User: How can a small protein grip a site that mixes strand backbone, which needs hydrogen-bond partners, with greasy side chains and scattered charges? The target is Im:7150988 from Euteleosteomorpha, possibly one domain of it.

Target: CGTSYASFKKEFLETHNAYRALHHAPPLEYNDELNEAAQKWADHCLKKMTLGHSNTDDGEKIQKASFQNPNQKIRSVTFRFYLISGFHPAGHFTQVVWKSSKELGVGLATDGHTVFVVGQYREAGNNTNPGYYEKNVLPKE

Starting minibinder: MRERFLIINPDGSETVVEVKTRRDPESGERRRQLVFEIPDPEATLERVSAALRRAFEVLEELAAAQ

Co-folded model of the target and the binder:
Amino acid sequence: CGTSYASFKKEFLETHNAYRALHHAPPLEYNDELNEAAQKWADHCLKKMTLGHSNTDDGEKIQKASFQNPNQKIRSVTFRFYLISGFHPAGHFTQVVWKSSKELGVGLATDGHTVFVVGQYREAGNNTNPGYYEKNVLPKE
Amino acid sequence: MRERFLIINPDGSETVVEVKTRRDPESGERRRQLVFEIPDPEATLERVSAALRRAFEVLEELAAAQ
């Protein structure tokens, strides 16, 4: 219902800002333009899946390479994940805590069996030019 | 063109996480975008929020491994 969505949006922002605080990044604020764009993309994702799961791109096929924690004793949780395409998954979290990003948008679409949640960020993070990563992704300590 | 991976959770469920950079077609502005695909046959917003909290925990743990 509409009340649940408002609560969802509040929690989505608060979760981001909790991680950002741990990483010394200022809080994000919602922006209506970004919310609208994120919602349109969530609707698009759901429609694309409904119309033809198998005809998405080949990059969505699972590459069957298990990634385990590289045997570091400090990590308390072992996850399995597969790169479908692109870079190491650490880059996904770096956007969450990217210091220079100030605004967030969120959208959610569901058919009752699959949920798409889309977050959009301004300014775009994950700039790998020299110096940008170190300035924008601060350690928790 | 887009960065995507599949998390296989301990209960066997699968969350797909995608990140990419998009240009807004009207403004031309570059934006970064995360997409989470969460399979949940009893999806409620409370369960979606819980799944997202877990996904963020996974993402942070993977980043800390660097």
């Amino acid at each position: 219902c509409g009340t649940s969505y408002a609560s969802f949006k509040k929690e989505f922002l608060e979760t981001h800002n909790a991680y950002r605080a741990l990483h010394h990044a200022p809080p994000l604020e919602y922006n209506d333009e970004l919310n609208e764009a994120a919602q349109k993309w969530a609707d698009h994702c759901l429609k694309k899946m409904t119309l033809g799961h198998s005809n998405t791109d080949d990059g969505e096929k699972i590459q069957k390479a298990s990634f385990q924690n590289p045997n570091q004793k400090i990590r308390s949780v072992t996850f399995r994940f597969y790169l479908i395409s692109g870079f190491h998954p650490a880059g996904h979290f770096t956007q969450v805590v990217w210091k220079s990003s100030k605004e967030l948008g969120v959208g959610l679409a569901t058919d009752g069996h699959t949920v798409f949640v889309v977050g959009q960020y301004r300014e775009a993070g994950n700039n790998t030019n020299p110096g940008y990563y170190e300035k924008n992704v601060l350690p928790k300590e | 063109m887009r960065e995507r991976f599949l998390i296989i959770n301990p209960d066997g469920s699968e969350t797909v996480v995608e990140v990419k950079t998009r240009r807004d077609p009207e403004s031309g502005e570059r934006r970064r975008q995360l997409v989470f695909e969460i399979p949940d046959p009893e999806a409620t917003l409370e369960r979606v929020s819980a799944a997202l909290r877990r996904a963020f925990e996974v993402l942070e743990e993977l980043a800390a491994a660097q």

Reply: It has to satisfy backbone and side chains together. The starting design, our current lead, pairs its first and third strands with the target and lays a helix across an aromatic surface. All structures and effects here come from comparing predictions, not from measurements.

User: In the binder, what if we swap arginine 2 to glutamate, glutamate 37 to aspartate and alanine 43 to lysine?

Reply: Computed binding goes down sharply. Position 2 no longer holds a like charge near target Lys48, and the new lysine meets target Gly112. On the third strand, the shorter aspartate keeps target Phe116 but loses Thr114. These small changes hardly explain the drop.

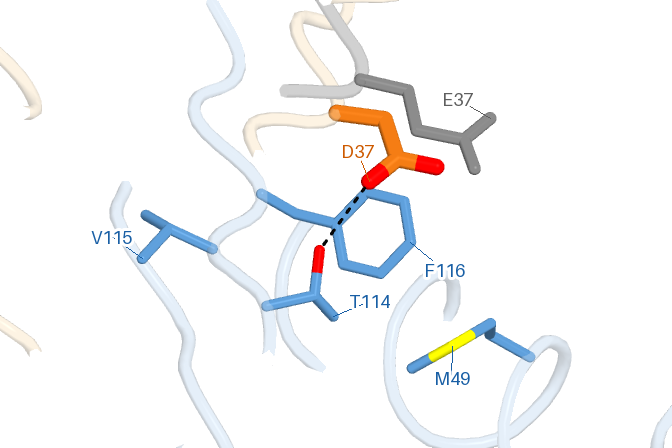
Glutamate 37 to aspartate near target Thr114 and Phe116, with the old side chain gray, the new orange and target residues blue. These views use one predicted model apiece and draw its polar contacts as dashes; a bond that most other predictions lack is treated as absent in the text.

User: Glutamate 3 to glutamine, lysine 20 to histidine and glutamate 57 to proline?

Reply: The variant is about level by the score, so the lead stays. Position 3 loses its hold on target Gly86, Phe87 and His92, position 20 remains peripheral, and proline forfeits a backbone hydrogen bond to target Tyr19. Those contacts may be dispensable or offset elsewhere.

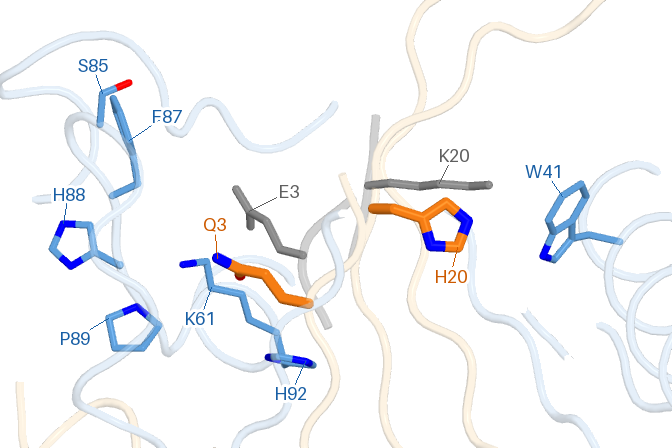
Glutamate 3 to glutamine and lysine 20 to histidine, with target Trp41, Phe87 and His92.

User: Glutamate 18 to glutamine and phenylalanine 36 to leucine?

Reply: The modelled interface deteriorates. Position 18 stays marginal, and leucine preserves backbone pairing and packing with target Val117. Binder Leu34 loses target His92, however, so the aromatic ring may support neighbouring packing.

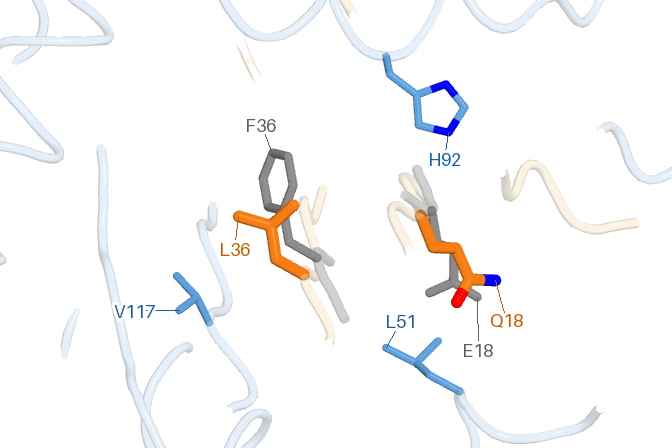
Phenylalanine 36 to leucine and glutamate 18 to glutamine, with target His92 and Val117.

User: Proline 39 to arginine, phenylalanine 56 to methionine and glutamate 57 to alanine?

Reply: This variant is predicted to bind more tightly and becomes the current lead. Arginine forms a salt bridge with target Glu60. In the helix, methionine keeps target Thr15, Tyr19 and Val96, and alanine retains the backbone bond to Tyr19. Target Phe12 now meets binder Phe36 instead of position 56. Flexible methionine may ease that fit, but no swap can be credited alone.

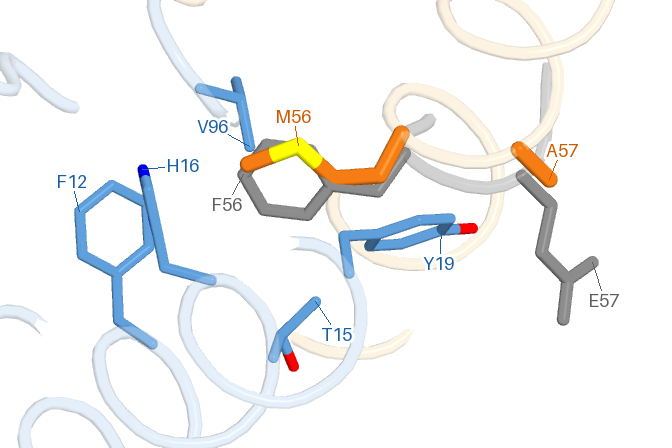
Phenylalanine 56 to methionine and glutamate 57 to alanine, with target Thr15, Tyr19 and Val96.

User: Arginine 32 to serine and leucine 34 to methionine?

Reply: Computed binding goes up, and both swaps join the current lead. These third-strand positions keep their backbone pairing as the binder shifts. Serine adds a hydrogen bond to target Gln95, while methionine holds target His92 and trades Tyr121 for Gln95 and Val96. A small polar group beside an unbranched hydrophobic one plausibly suits this mixed patch.

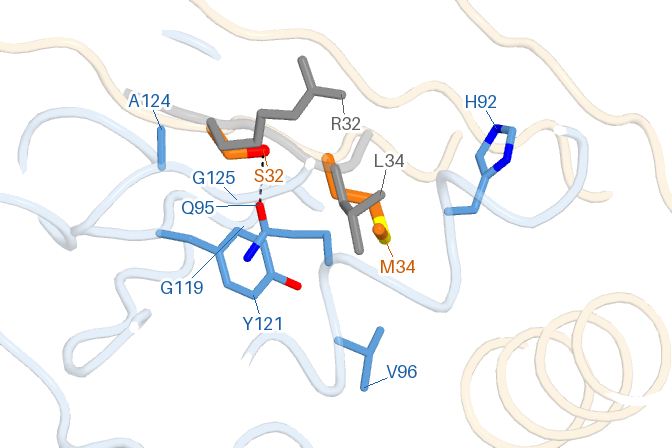
Arginine 32 to serine and leucine 34 to methionine, with target His92, Gln95 and Val96.

User: Valine 16 to leucine and lysine 20 to isoleucine?

Reply: The variant is inferior by the score. Neither new second-strand residue touches the target consistently, and the lysine only grazes target Trp41, so the contacts leave this unexplained.

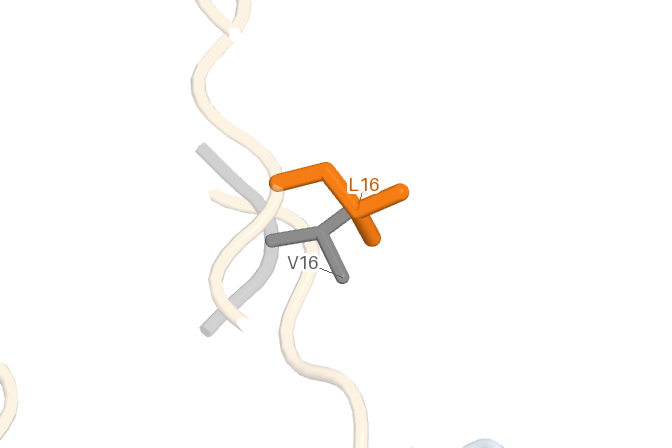
Valine 16 to leucine, with no target residue close enough to draw.

User: Glutamate 18 to aspartate, lysine 20 to isoleucine and serine 49 to arginine?

Reply: It is predicted to bind more weakly. Position 18 stays marginal. Arginine gains a hydrogen bond to target Thr3 and a salt bridge with target Glu11, while binder Arg53 loses packing there. Isoleucine 20 recurs from the previous variant, making it a suspect, though never tested alone.

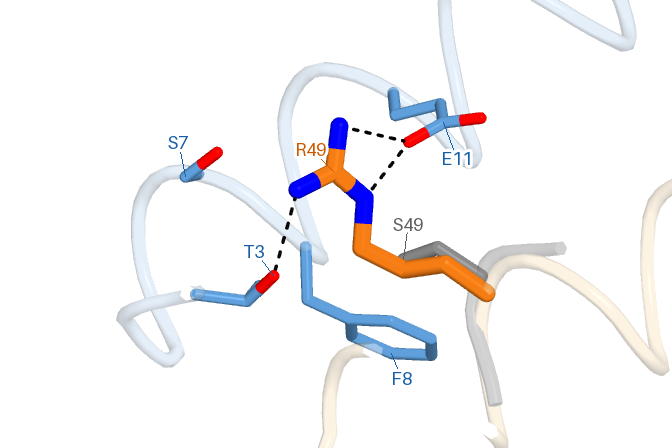
Serine 49 to arginine, with target Thr3, Phe8 and Glu11.

User: Valine 17 to phenylalanine and methionine 34 to serine?

Reply: Computed binding goes down. Serine hydrogen-bonds to target His92 but gives up methionine's packing against His92, Gln95 and Val96. Position 17 loses its backbone bond to that histidine. The new polar contact probably cannot replace the lost bulk.

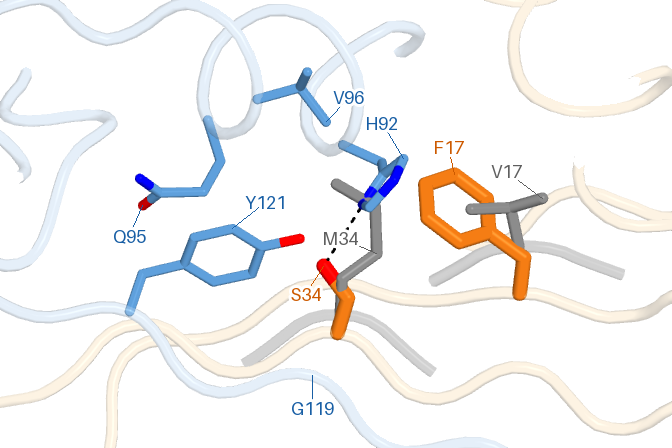
Methionine 34 to serine and valine 17 to phenylalanine, with target His92, Gln95 and Val96.

User: Glutamate 3 to glutamine and arginine 30 to glutamate?

Reply: The modelled interface holds steady, and the lead stays. Position 3 bonds to target His92 through backbone either way, and position 30 only brushes target Ala124, so neither charge appears important.

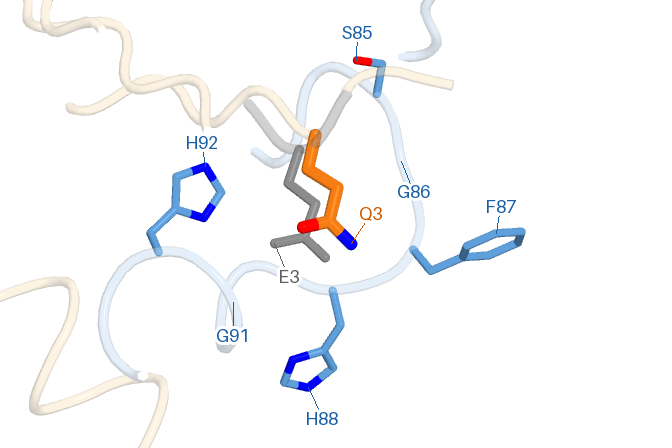
Glutamate 3 to glutamine, with target Phe87 and His92.

User: Phenylalanine 36 to alanine and glutamate 60 to tyrosine?

Reply: This is inferior by the score. Alanine keeps the strand pairing but loses packing against target Phe12 and Val117. In the helix, tyrosine exchanges a salt bridge with target Lys140 for a hydrogen bond to target His23. The binder shifts, and either loss could matter.

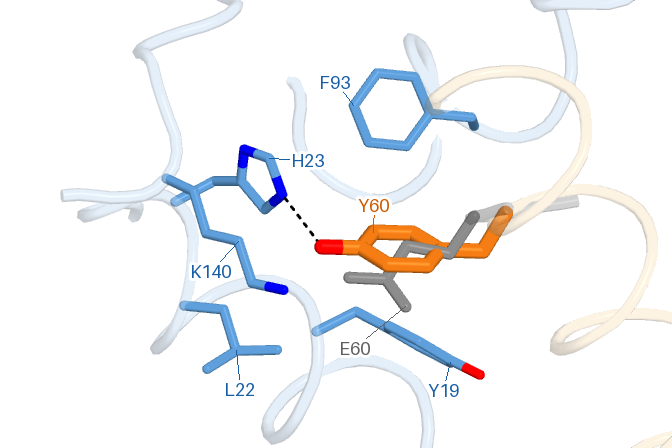
Glutamate 60 to tyrosine, with target Tyr19, His23 and Lys140.

User: Arginine 22 to phenylalanine and valine 35 to alanine?

Reply: Computed binding is essentially unchanged, so neither swap is kept. Phenylalanine reaches target Gln120 from the second strand, while alanine largely lets go of target Val118. The gain and loss may cancel.

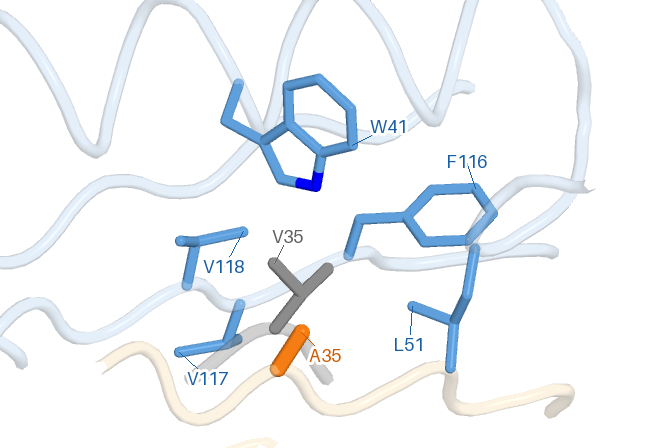
Valine 35 to alanine, with target Leu51 and Val118.

User: Methionine 1 to phenylalanine, methionine 34 to tryptophan and serine 49 to asparagine?

Reply: The modelled interface deteriorates greatly. Position 1 loosens from target Phe87, and asparagine gains a hydrogen bond to target Glu11. Tryptophan still meets target His92 and Val96, but the binder moves and its Phe36 loses target Phe12. The double ring may be too bulky here.

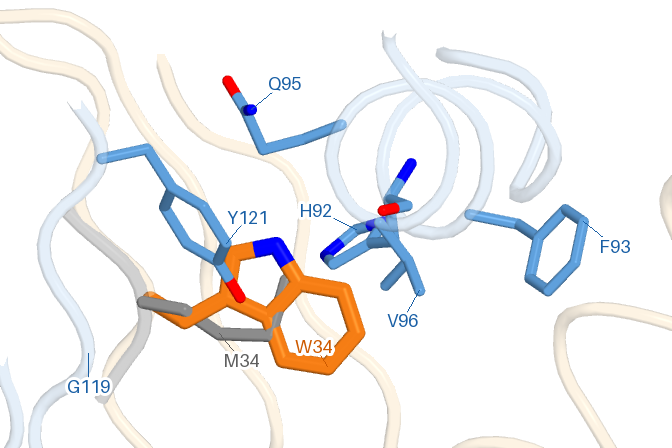
Methionine 34 to tryptophan, with target His92, Val96 and Tyr121.

User: Methionine 34 to valine, arginine 39 to aspartate and alanine 57 to glutamate?

Reply: The variant is predicted to bind far more weakly. Valine touches target His92 and Tyr121 but misses Gln95 and Val96, suggesting too little reach. Aspartate hydrogen-bonds to target Thr114, replacing an arginine that has little contact in the current lead. Position 57 loses its backbone bond to target Tyr19, so the cost may be shared.

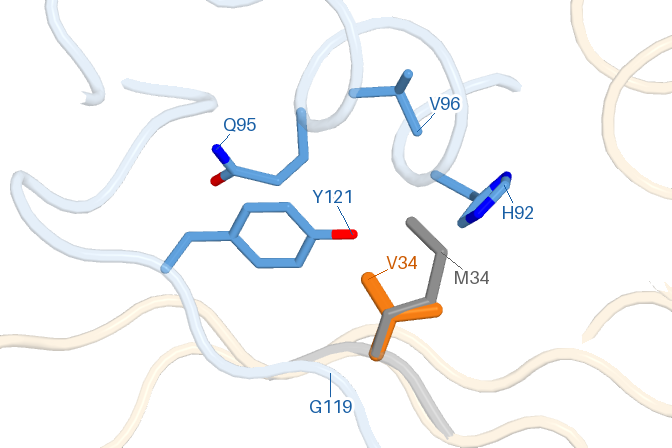
Methionine 34 to valine, with target His92, Gln95 and Val96.

User: Arginine 39 to lysine, arginine 54 to glutamate and leucine 59 to arginine?

Reply: Computed binding goes down steeply. Positions 39 and 54 have little contact before or after. At helix position 59, arginine keeps target Phe93 but loses His92, and the binder shifts. Placing a charge against these rings is a plausible cause.

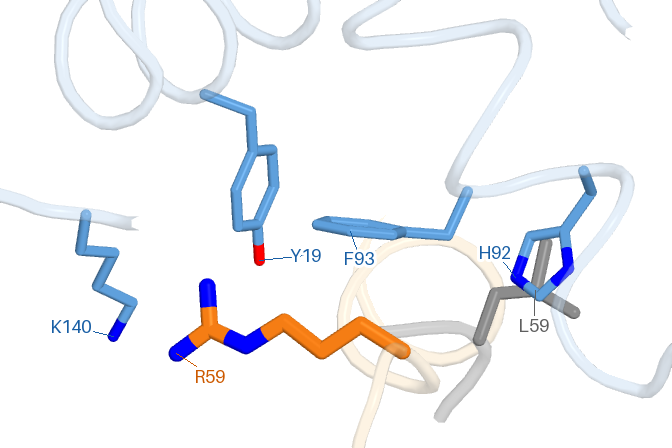
Leucine 59 to arginine, with target His92 and Phe93.

User: Arginine 31 to lysine and arginine 53 to tyrosine?

Reply: The modelled interface deteriorates. Lysine keeps the charge yet loses the salt bridge to target Glu33 and the hydrogen bond to target Gln120, perhaps lacking arginine's reach and broad bonding tip. Tyrosine rests against target Thr15, giving up the salt bridge to target Glu11.

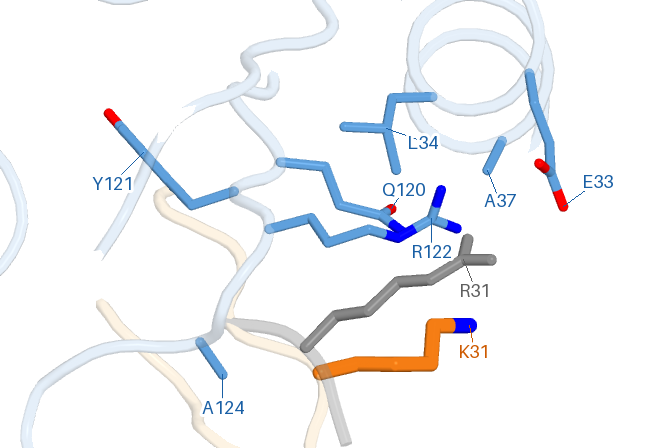
Arginine 31 to lysine, with target Glu33 and Gln120.

User: Valine 17 to isoleucine and glutamate 18 to arginine?

Reply: The variant is comparable by the score, and the lead stays. Isoleucine, branched like valine, preserves both packing and the backbone bond with target His92. Position 18 remains at the fringe despite its reversed charge.

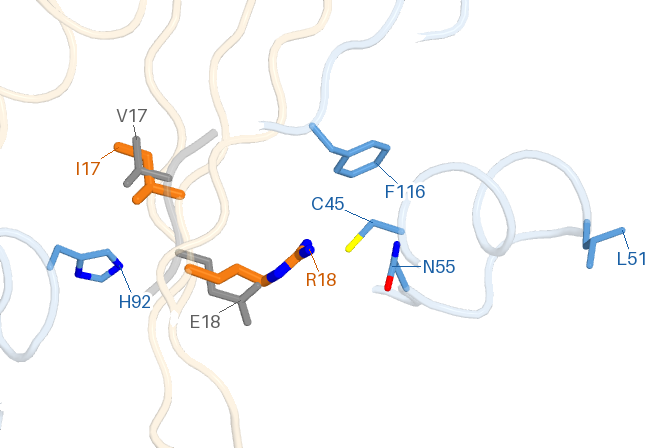
Valine 17 to isoleucine and glutamate 18 to arginine, with target Cys45 and His92.

User: Phenylalanine 36 to serine, glutamate 60 to methionine and glutamate 61 to aspartate?

Reply: It is predicted to bind more weakly. Serine, like alanine, loses packing against target Phe12 and Val117. Methionine adds target Val96 but cannot form the salt bridge to Lys140, and the shorter aspartate loses target Ile74. These effects cannot be separated.

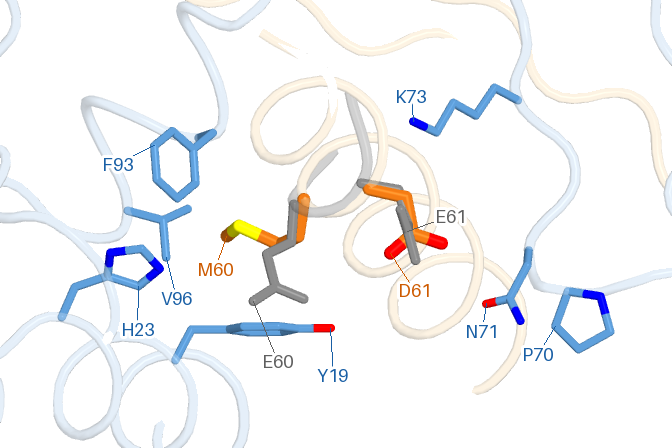
Glutamate 60 to methionine and glutamate 61 to aspartate, with target Tyr19, Phe93 and Val96.

User: Isoleucine 7 to arginine, isoleucine 38 to leucine and valine 48 to arginine?

Reply: This is far inferior by the score. Position 7 has no lasting contact either way, and leucine adds packing against target Val115. At helix position 48, arginine loses target Phe8 as the binder shifts. A long, charged side chain probably fits this greasy patch poorly.

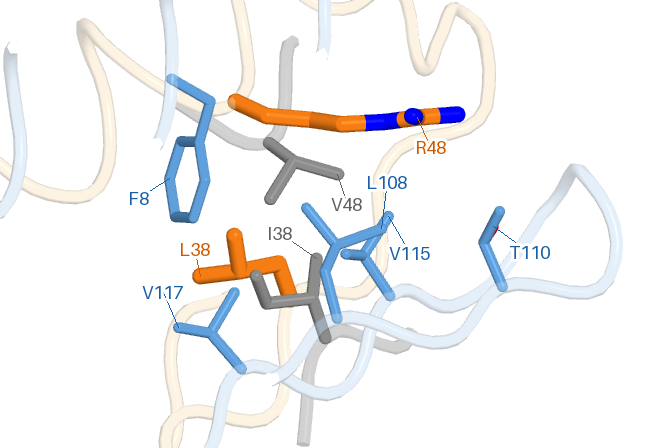
Isoleucine 38 to leucine and valine 48 to arginine, with target Phe8 and Val115.

User: Which design is best overall?

Reply: The predictions favor the lead carrying arginine 32 to serine, leucine 34 to methionine, proline 39 to arginine, phenylalanine 56 to methionine and glutamate 57 to alanine.

Its sequence: MRERFLIINPDGSETVVEVKTRRDPESGERRSQMVFEIRDPEATLERVSAALRRAMAVLEELAAAQ

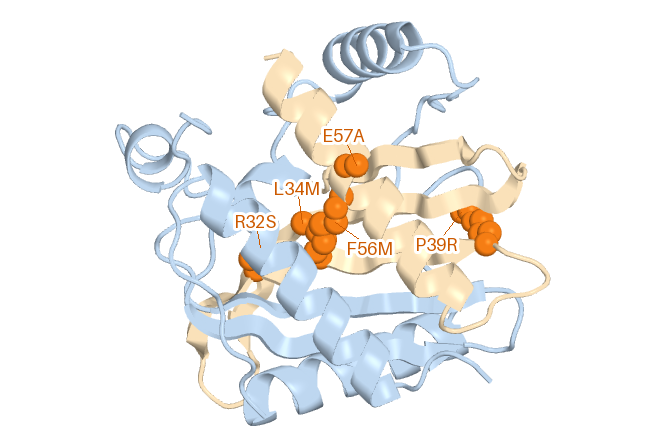
The final complex, with the target pale blue, the binder pale orange and side chains that differ from the start as orange spheres.

User: What does this target want from a binder?

Reply: The predictions favor a strand paired with target Val115, Val117, Gly119 and Tyr121, backed by a helix with a hydrophobic face. Because swaps come in groups, individual preferences are inferences.

On the binder's strand, they favor arginine at 31, a small polar residue at 32, flexible methionine at 34 and an aromatic ring at 36. On its helix, hydrophobic Val48, Leu52, Met56 and Leu59 cover the target's rings, while binder Arg53 and Glu60 pair with target Glu11 and Lys140.

They disfavor short or very bulky residues at 34, smaller ones at 36, arginine at 48 or 59, loss of the flanking salt bridges and possibly isoleucine at 20.